The target is Immunity protein 50 from Streptomyces, or possibly one domain of it: MQIKCETWVPSHETRMLDLADIPLVYRDAKESASPTFTWNDLGDEVLIVVVGDDYSTVTLMREDTFYNLAISDSVDMREIQVSGDIAMWPEGQVLPRELGLEVLLRVPDVESLVREYRWEEQ

The starting binder is an antibody Fv: VH: EVQLVESGGGLVQPGGSLRLSCAASGFTISFGSMHWVRQAPGKGLEWVASIKASSGYTSYADSVKGRFTISADTSKNTAYLQMNSLRAEDTAVYYCARGDGLGPPSYLMFTYWGQGTLVTVSS VL: DIQMTQSPSSLSASVGDRVTITCRASQSIGGFLAWYQQKPGKAPKLLIYSVKKLQSGVPSRFSGSRSGTDFTLTISSLQPEDFATYYCQQGDLSTGIFTFGQGTKVEIK

Predicted structure:
């Protein structure tokens, strides 16, 4: 099983990583390169993890609906780097950096992710 | 209110050049992506080019690669399409478009559109 | 590259009819599919994104669904203002490449 790791700065680069390689690559990732980790990007269930220097975000698609992992109800907006863009993101859905890694390492067990975490529809 | 206003269309001979502008208001183009989509007379929609203004990443349809260049000037809140080596099949209404920026998958759609500018390539 | 094959190319219908338009992807595309409406002389208007999510202000008679690589736009009870051309569109998050279907013209019978 492989995870796609993309960086966007200075140029768009793609790596396919085995799950065992993810912790090192994830922890070495720099916000300045706009890193994104994607599991199953063309499948029926997709997990997308955006990584910043002190944050992460997690998006899950299943049953044709996109959800963001939420850790609070805050609707204040925060600027983050997403796939080479600047995006405005609800603060309650901007996560600790390590939470993104924890979730990423749980694929393909989407059912446990759905049970154990709070998800808000986009 | 988000508005996109295209300009720069007109009549040009094959092999010529033309630059289209898309003036944006109601948002800052440094957030998210800007796109050009064209429609030849009586035909369907064809995506042409996109730019992520913050990173400078660009993408192009195969039909225009090497001939067209998309760019953005964030100080003028304006995107551009430089069209070189124009051909008769480039004749179309050119629309400027933008996504909504609600999350990674949601900006893969075109929420806001201009009214288009006509480019005619004819001898 | 991903190809989007839309059918039918045109159809005739009466007010009140249920209308179904299909878009087939050449491979799996996940949830990155949108539907647009375009009236003559006007810019396209986003109707549905993420397969089935209605854009703000779009009437509930419009719906979207998927079965495998086949995506469907349904108008449950056609209204006079729905006579238009409809397009599907996919976008690739990684490549930044976008593809439209060829369009379906819905005409009054």
């Amino acid at each position: 099983m492989q995870i796609k790791c993309e960086t966007w700065v200075p140029s768009h680069e793609t790596r396919m990583l085995d799950l065992a390689d993810i912790p090192l690559v994830y922890r070495d990732a720099k916000e300045s390169a706009s890193p994104t980790f994607t599991w199953n990007d063309l499948g029926d269930e997709v997990l997308i993890v955006v990584v910043g220097d002190d944050y992460s975000t997690v998006t899950l698609m299943r049953e044709d609906t996109f959800y963001n992992l939420a850790i609070s109800d805050s609707v204040d907006m925060r600027e983050i780097q997403v796939s080479g863009d600047i995006a405005m993101w609800p603060e309650g859905q901007v996560l600790p950096r390590e939470l993104g890694l924890e979730v990423l390492l749980r694929v393909p067990d989407v059912e446990s992710l759905v049970r154990e975490y709070r998800w808000e529809e986009q | 209110e988000v508005q996109l206003v295209e300009s720069g269309g007109g009549l040009v001979q094959p092999g010529g050049s033309l630059r289209l502008s898309c003036a944006a208001s109601g948002f800052t183009i440094s957030f998210g992506s800007m796109h050009w989509v064209r429609q030849a007379p009586g035909k369907g929609l064809e995506w042409v080019a996109s730019i992520k203004a913050s990173s400078g990443y660009t993408s192009y349809a195969d039909s225009v690669k090497g001939r067209f260049t998309i760019s953005a000037d964030t100080s003028k809140n304006t995107a551009y399409l430089q069209m070189n080596s124009l051909r008769a099949e480039d004749t179309a209404v050119y629309y400027c478009a933008r996504g909504d920026g609600l999350g990674p998958p949601s900006y893969l759609m075109f929420t806001y559109w201009g009214q288009g500018t006509l480019v005619t390539v004819s001898s | 590259d991903i190809q989007m094959t839309q059918s039918p190319s045109s159809l005739s219908a009466s007010v009140g009819d249920r209308v179904t338009i299909t878009c087939r992807a050449s491979q799996s595309i996940g949830g990155f599919l949108a539907w647009y409406q375009q009236k003559p002389g006007k810019a396209p208007k986003l109707l549905i994104y993420s397969v089935k999510k209605l854009q703000s202000g779009v009437p509930s008679r419009f719906s979207g669904s998927r079965s495998g690589t086949d995506f469907t736009l349904t108008i449950s009870s056609l209204q006079p203002e729905d006579f238009a051309t409809y397009y599907c569109q996919q976008g690739d998050l990684s490549t930044g490449i976008f593809t439209f279907g060829q369009g379906t013209k819905v005409e009054i019978k």

Residues of the binder's heavy and light chains carry the prefixes H: and L: and are numbered sequentially along each chain; residues without a prefix belong to the target. All structures and changes in binding described here are computational predictions, not experimental observations.

The site spans several strands and their adjoining loops. It includes a nonpolar patch around Ile48, Phe66 and Val82, approached by CDR-H3, and a stretch from Ser83 to Ile86 that meets CDR-H1 and CDR-H2. The light chain faces Lys4, Glu6, Leu42 and the acidic Asp44, Glu63, Asp64 and Glu121. Each trial edits the baseline, meaning the best design so far.

The first trial combines H:G101A and L:S94M. H:Gly101, in CDR-H3, only grazes Met88, whereas L:Ser94, in CDR-L3, hydrogen-bonds to Lys4 and Glu6 and, through its backbone, to His12. The predicted verdict on binding is strongly unfavorable. The variant has no reliable bound pose, so its contacts cannot be read. Methionine lacks serine's hydroxyl and would plausibly fit poorly between two charged side chains, though the alanine may also contribute.

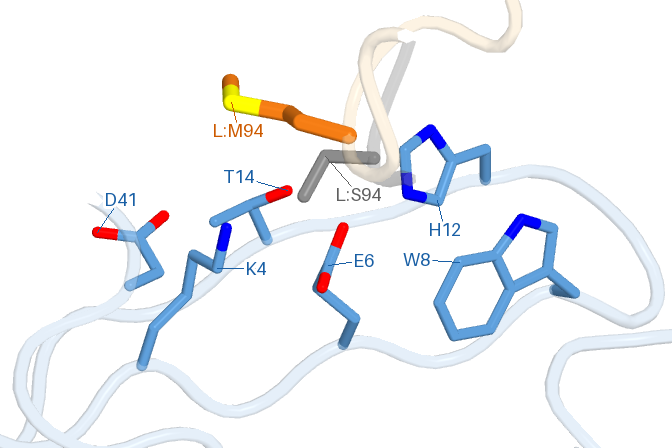
L:S94M near Lys4, Glu6 and His12, with the old side chain in gray, the new one in orange and the target's residues in blue. The close-ups each come from a single predicted structure, whose polar contacts are dashed; only those that persist from model to model count as bonds in the text.

The second trial pairs L:S94M with L:S28I, which replaces a CDR-L1 serine resting against Leu42. In terms of predicted binding, the pair leaves the binder far inferior to the baseline. Again no dependable pose emerges. Suspicion falls on the shared methionine, although it is never tested alone.

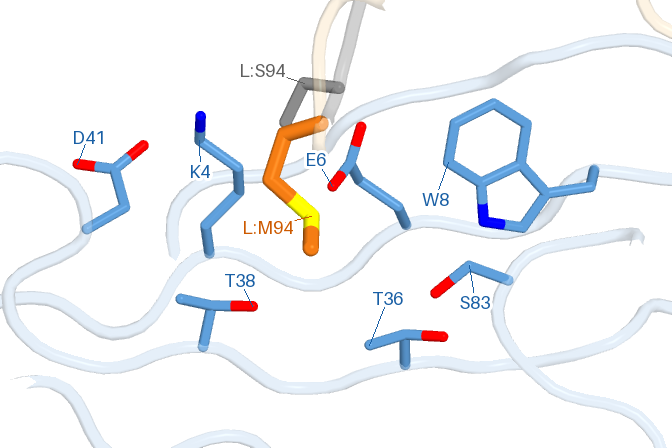
L:S94M with Lys4, Glu6, Trp8 and Asp41 among the surrounding target residues.

The third trial makes H:G103V, L:V51K and L:L93F. H:Gly103 lies at the edge of contact with Trp89 and Gln122, L:Val51 in CDR-L2 sits against Asp64, and L:Leu93 leans on Ile48. With these edits, modelled binding gets much worse. The placement of the binder becomes uncertain. All three side chains grow, so crowding is possible, but no single edit can be blamed.

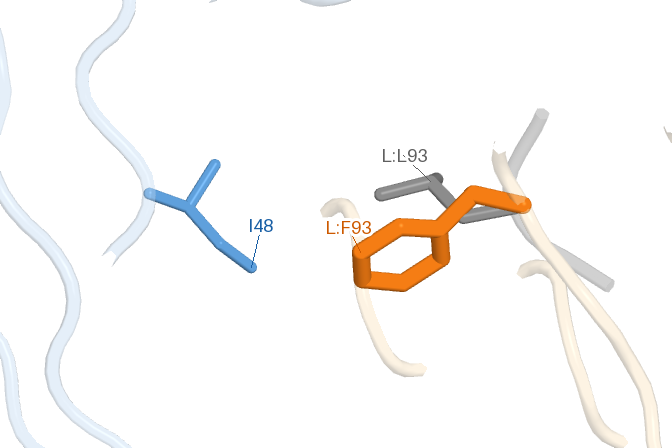
L:L93F beside the target's Ile48.

The fourth trial introduces L:G30S and L:V51N. L:Gly30 brushes Leu42, Gly43 and Met61, while L:Val51 contacts Asp64. This mutant looks like a step backward in the prediction. L:Ser30 hydrogen-bonds to the backbone of Asp41 and L:Asn51 to Asp64, but H:Lys52 loses its salt bridge with Asp85. New hydrogen bonds may bring little when they merely replace bonds to water.

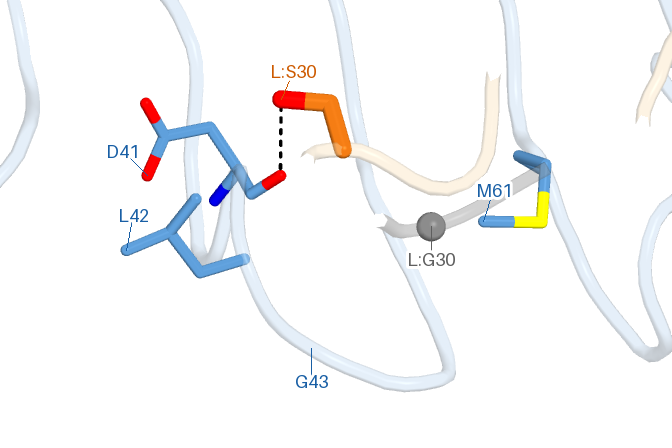
L:G30S among Asp41, Leu42, Gly43 and Met61.

The fifth trial combines H:F31W, H:G32K and L:G30M. In CDR-H1, H:Phe31 lies against Glu79 and Ile86, and H:Gly32 skims Asp85 and Ile86; L:Gly30 has only its marginal contacts. The computed verdict is heavily unfavorable. The pose shifts, with H:Trp31 meeting Gln81, Asp85 and Ile86, H:Lys32 bonding to the Ile86 backbone, and L:Met30 reaching Asp41 and Val46. Meanwhile CDR-H2 loses packing on Asp85 and Ile86 and a backbone hydrogen bond with Gly84. The added bulk appears to be accommodated at that loop's expense.

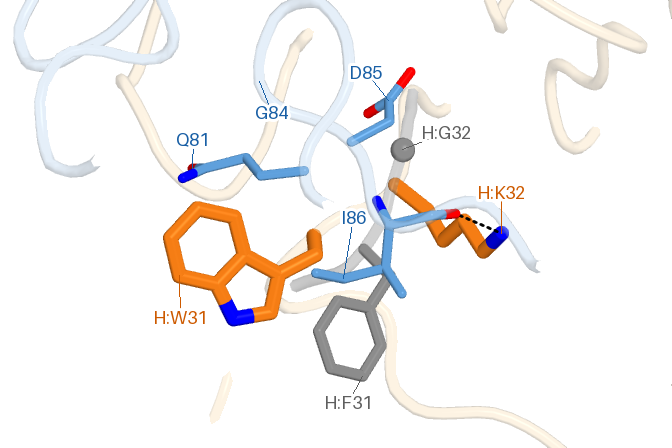
H:F31W and H:G32K near Gln81, Gly84, Asp85 and Ile86, with the old binder laid onto the new pose.

The sixth trial makes H:P104R, L:G31A and L:S94Y. H:Pro104 rests on Ile48 and Val82, L:Gly31 lightly touches Met61 and Phe66, and L:Ser94 holds its hydrogen bonds. The result is expected to bind far less well than the baseline. No credible pose is found. Each edit could be costly: arginine brings charge to a nonpolar patch, alanine adds a methyl group close to the target, and tyrosine carries its hydroxyl much farther out than serine does.

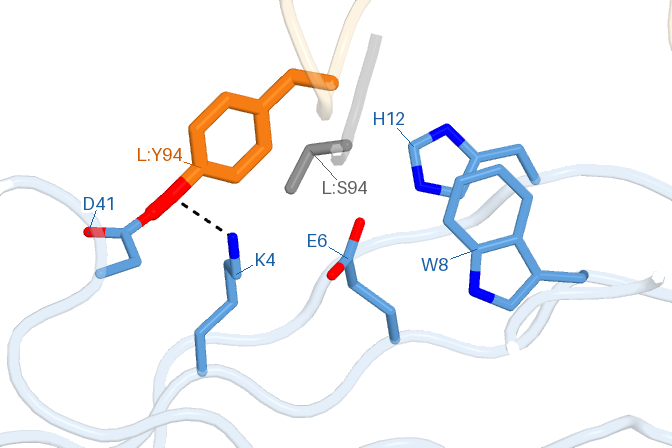
L:S94Y near Lys4, Glu6, Trp8, His12 and Asp41.

The seventh trial introduces H:F31K, L:G30R and L:L93I, replacing the phenylalanine against Glu79 and Ile86, the glycine near Leu42 and the leucine on Ile48. Here predicted binding gets better, and all three edits enter the baseline. H:Lys31 keeps both packing partners and adds a salt bridge to Glu79, a sensible match for a hydrocarbon stem with a charged tip. L:Arg30 pairs with Asp41 but approaches the like charge of Lys4, and L:Ile93 contacts Ser83. Backbone hydrogen bonds form from H:Gly32 and H:Ser33 to Asp85 and from H:Gly101 to Met88, while the H:Lys52 salt bridge and one H:Ser55 bond to Gly84 disappear. The credit cannot be divided among the edits from this comparison.

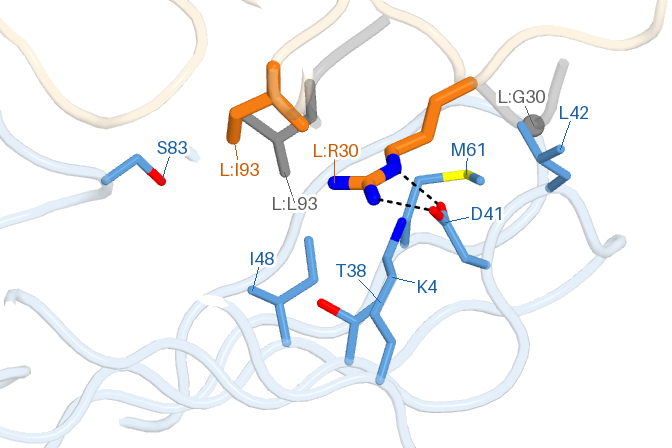
L:G30R and L:L93I with Lys4, Asp41, Ile48 and Ser83 among their target neighbors.

The eighth trial combines H:G32H, L:S28Y and L:R30N. H:Gly32 bonds through its backbone to Asp85, L:Ser28 now scarcely reaches Leu42, and L:Arg30 lies between Asp41 and Lys4. The modelled mutant looks like a setback. L:Tyr28 covers Leu42 and Gly43, and L:Asn30 contacts Met61 and the Asp41 backbone, but the arginine's salt bridge is gone. H:His32 hardly engages Asp85, and neighboring heavy-chain contacts with Glu79, Asp85 and Met88 are lost. As in the fifth trial, a large residue at H:32 may disturb this edge of the interface.

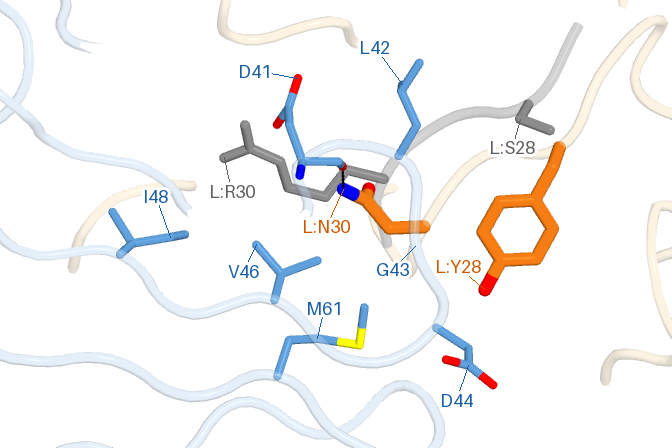
L:R30N and L:S28Y near Asp41, Leu42, Gly43 and Met61.

The ninth trial makes H:K31Q and L:S94K. The lysine packs against Ile86 and pairs with Glu79; the serine bonds to Glu6 and His12. The predicted effect on binding is severely unfavorable. There is no trustworthy pose to inspect. Glutamine cannot form the salt bridge, and lysine at L:94 may be too long, with possible repulsion from Lys4 offsetting any attraction to Glu6.

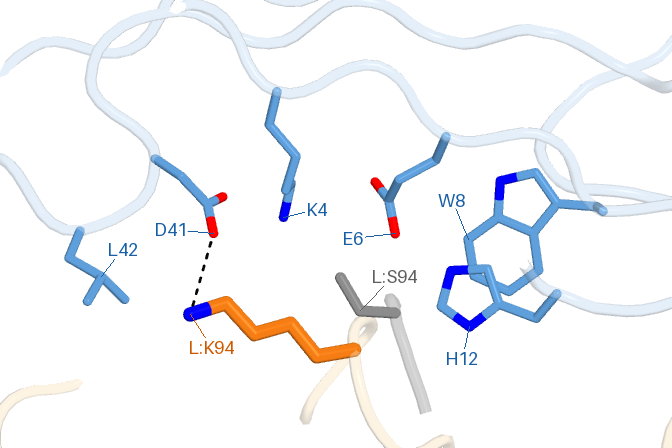
L:S94K near Lys4, Glu6, Trp8 and His12.

The tenth trial is the single edit L:G31D, at a glycine just within reach of Asp64 and Phe66. It presumably makes the binder far inferior to the baseline, as judged by prediction. The complex no longer settles into a convincing pose, and this time one edit is responsible. A carboxylate near Glu63 and Asp64 would be repelled, and the loop may also need glycine's small size or flexibility, which would fit the earlier result with alanine.

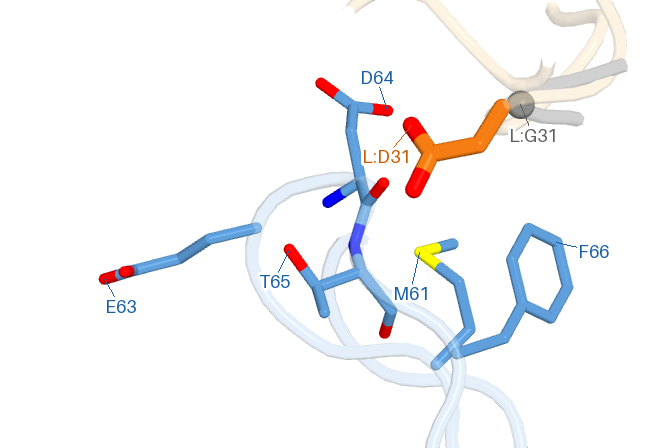
L:G31D near Glu63, Asp64 and Phe66, with the variant laid onto the earlier design's pose.

The eleventh trial pairs H:G101I with L:I29V. H:Gly101 shares a backbone hydrogen bond with Met88, and L:Ile29 has only glancing contact with Leu42. Computed binding stays about where it was, and the baseline is unchanged. H:Ile101 keeps the bond and adds packing on Met88, L:Val29 remains peripheral, and L:Ser50 loses contact with Phe66. The apparent room at H:101 makes alanine a less likely culprit in the first trial.

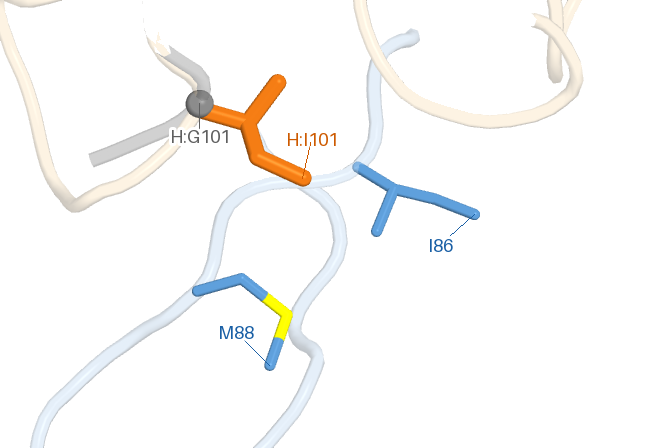
H:G101I beside Ile86 and Met88.

The twelfth trial is H:P104F alone, replacing a CDR-H3 proline that in this baseline rests on Trp89. The mutant looks like an improvement in predicted binding and becomes the baseline. H:Phe104 contacts Ile48, Thr59, Val82 and Trp89, although H:Gly32 loses its bond to Asp85. The aromatic ring probably fills a largely nonpolar hollow that proline only partly occupies, burying surface without introducing a charge as arginine would.

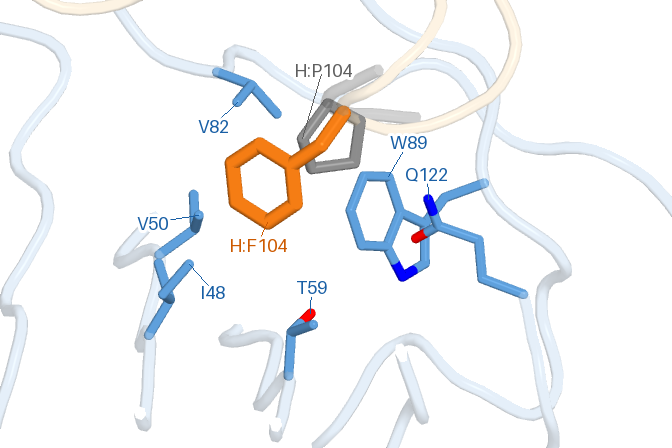
H:P104F among Ile48, Val50, Thr59, Val82 and Trp89.

The thirteenth trial combines H:I29Y, H:S106G and L:I93L. Neither heavy-chain residue has a lasting contact with the target, and L:Ile93 touches Ser83. The predicted verdict is neutral, so none of these edits is kept. H:Tyr29 reaches Met88, H:Gly106 stays out of contact, and L:Leu93 still meets Ser83. As with H:Ile101, extra packing on Met88 comes with no evident gain.

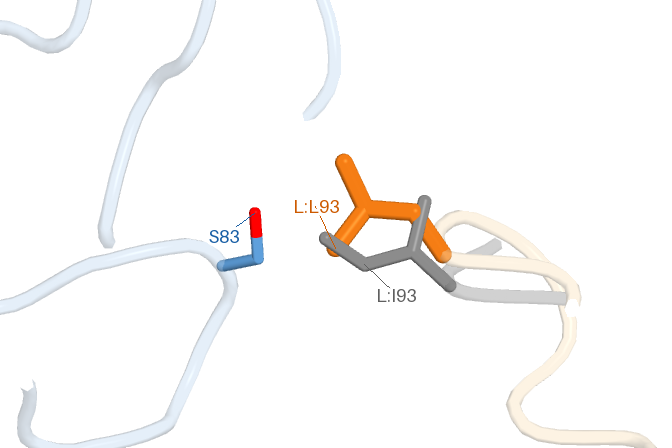
L:I93L beside the target's Ser83.

The fourteenth trial makes L:R30G and L:I93L, restoring both starting residues. L:Arg30 has its salt bridge to Asp41 and its close approach to Lys4, while L:Ile93 lies on Ser83. The pair is expected to make the binder superior to the baseline, and it is kept. L:Gly30 forms a backbone hydrogen bond with Leu42, and L:Leu93 only brushes Trp8 and Ile48. H:Phe104 gains contacts with Phe66 and Gln122, and H:Gly32 regains Asp85, although other contacts with Asp85 and Met88 lapse. Removing arginine may relieve repulsion and let the loop settle closer. The leucine's presence in the preceding neutral trial points toward glycine as the cause, without proving it.

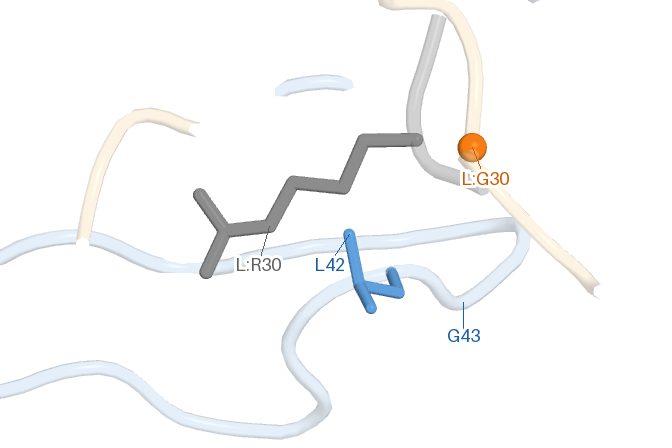
L:R30G near Leu42 and Gly43, with the old binder laid onto the new pose.

This design is the best overall, with a confidently modelled interface and predicted binding far better than at the start. It differs from the starting binder only by H:F31K and H:P104F: VH: EVQLVESGGGLVQPGGSLRLSCAASGFTISKGSMHWVRQAPGKGLEWVASIKASSGYTSYADSVKGRFTISADTSKNTAYLQMNSLRAEDTAVYYCARGDGLGFPSYLMFTYWGQGTLVTVSS VL: DIQMTQSPSSLSASVGDRVTITCRASQSIGGFLAWYQQKPGKAPKLLIYSVKKLQSGVPSRFSGSRSGTDFTLTISSLQPEDFATYYCQQGDLSTGIFTFGQGTKVEIK

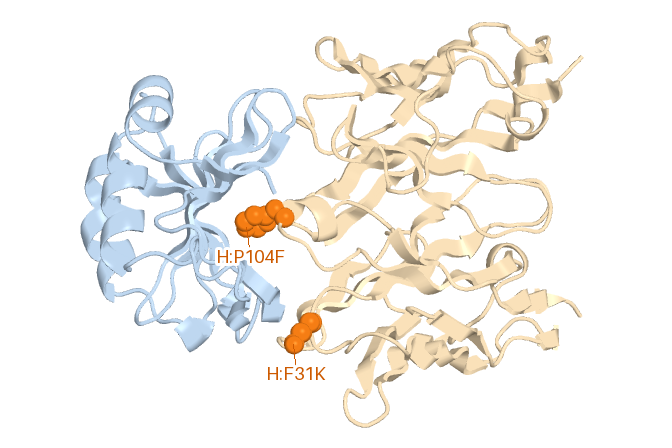
The whole final complex, with the target in pale blue, the binder in pale orange and the side chains that differ from the start as orange spheres.

The predictions favor an aromatic residue at H:104, where phenylalanine spans Ile48, Val50, Thr59, Phe66, Val82 and Trp89; this is the one gain traced to a single edit. Less directly, they favor lysine at H:31, packing on Ile86 and Met88 while pairing with Glu79. Around these positions, the modelled interface rests on CDR-H2 hydrogen bonds to the backbone of Ser83 and Gly84, H:Tyr57 against Trp8 and His12, and salt bridges from L:Lys53 to Glu121 and L:Arg66 to Asp64.

Elsewhere the predictions favor staying small, with glycine at H:32, L:30 and L:31, and serine at L:94 to bond with Lys4 and Glu6. The clearest thing to avoid is an acidic side chain at L:31, beside the target's acidic loop. Large residues at L:94 and H:32 also accompany predicted losses whenever they are tried, though always alongside other edits.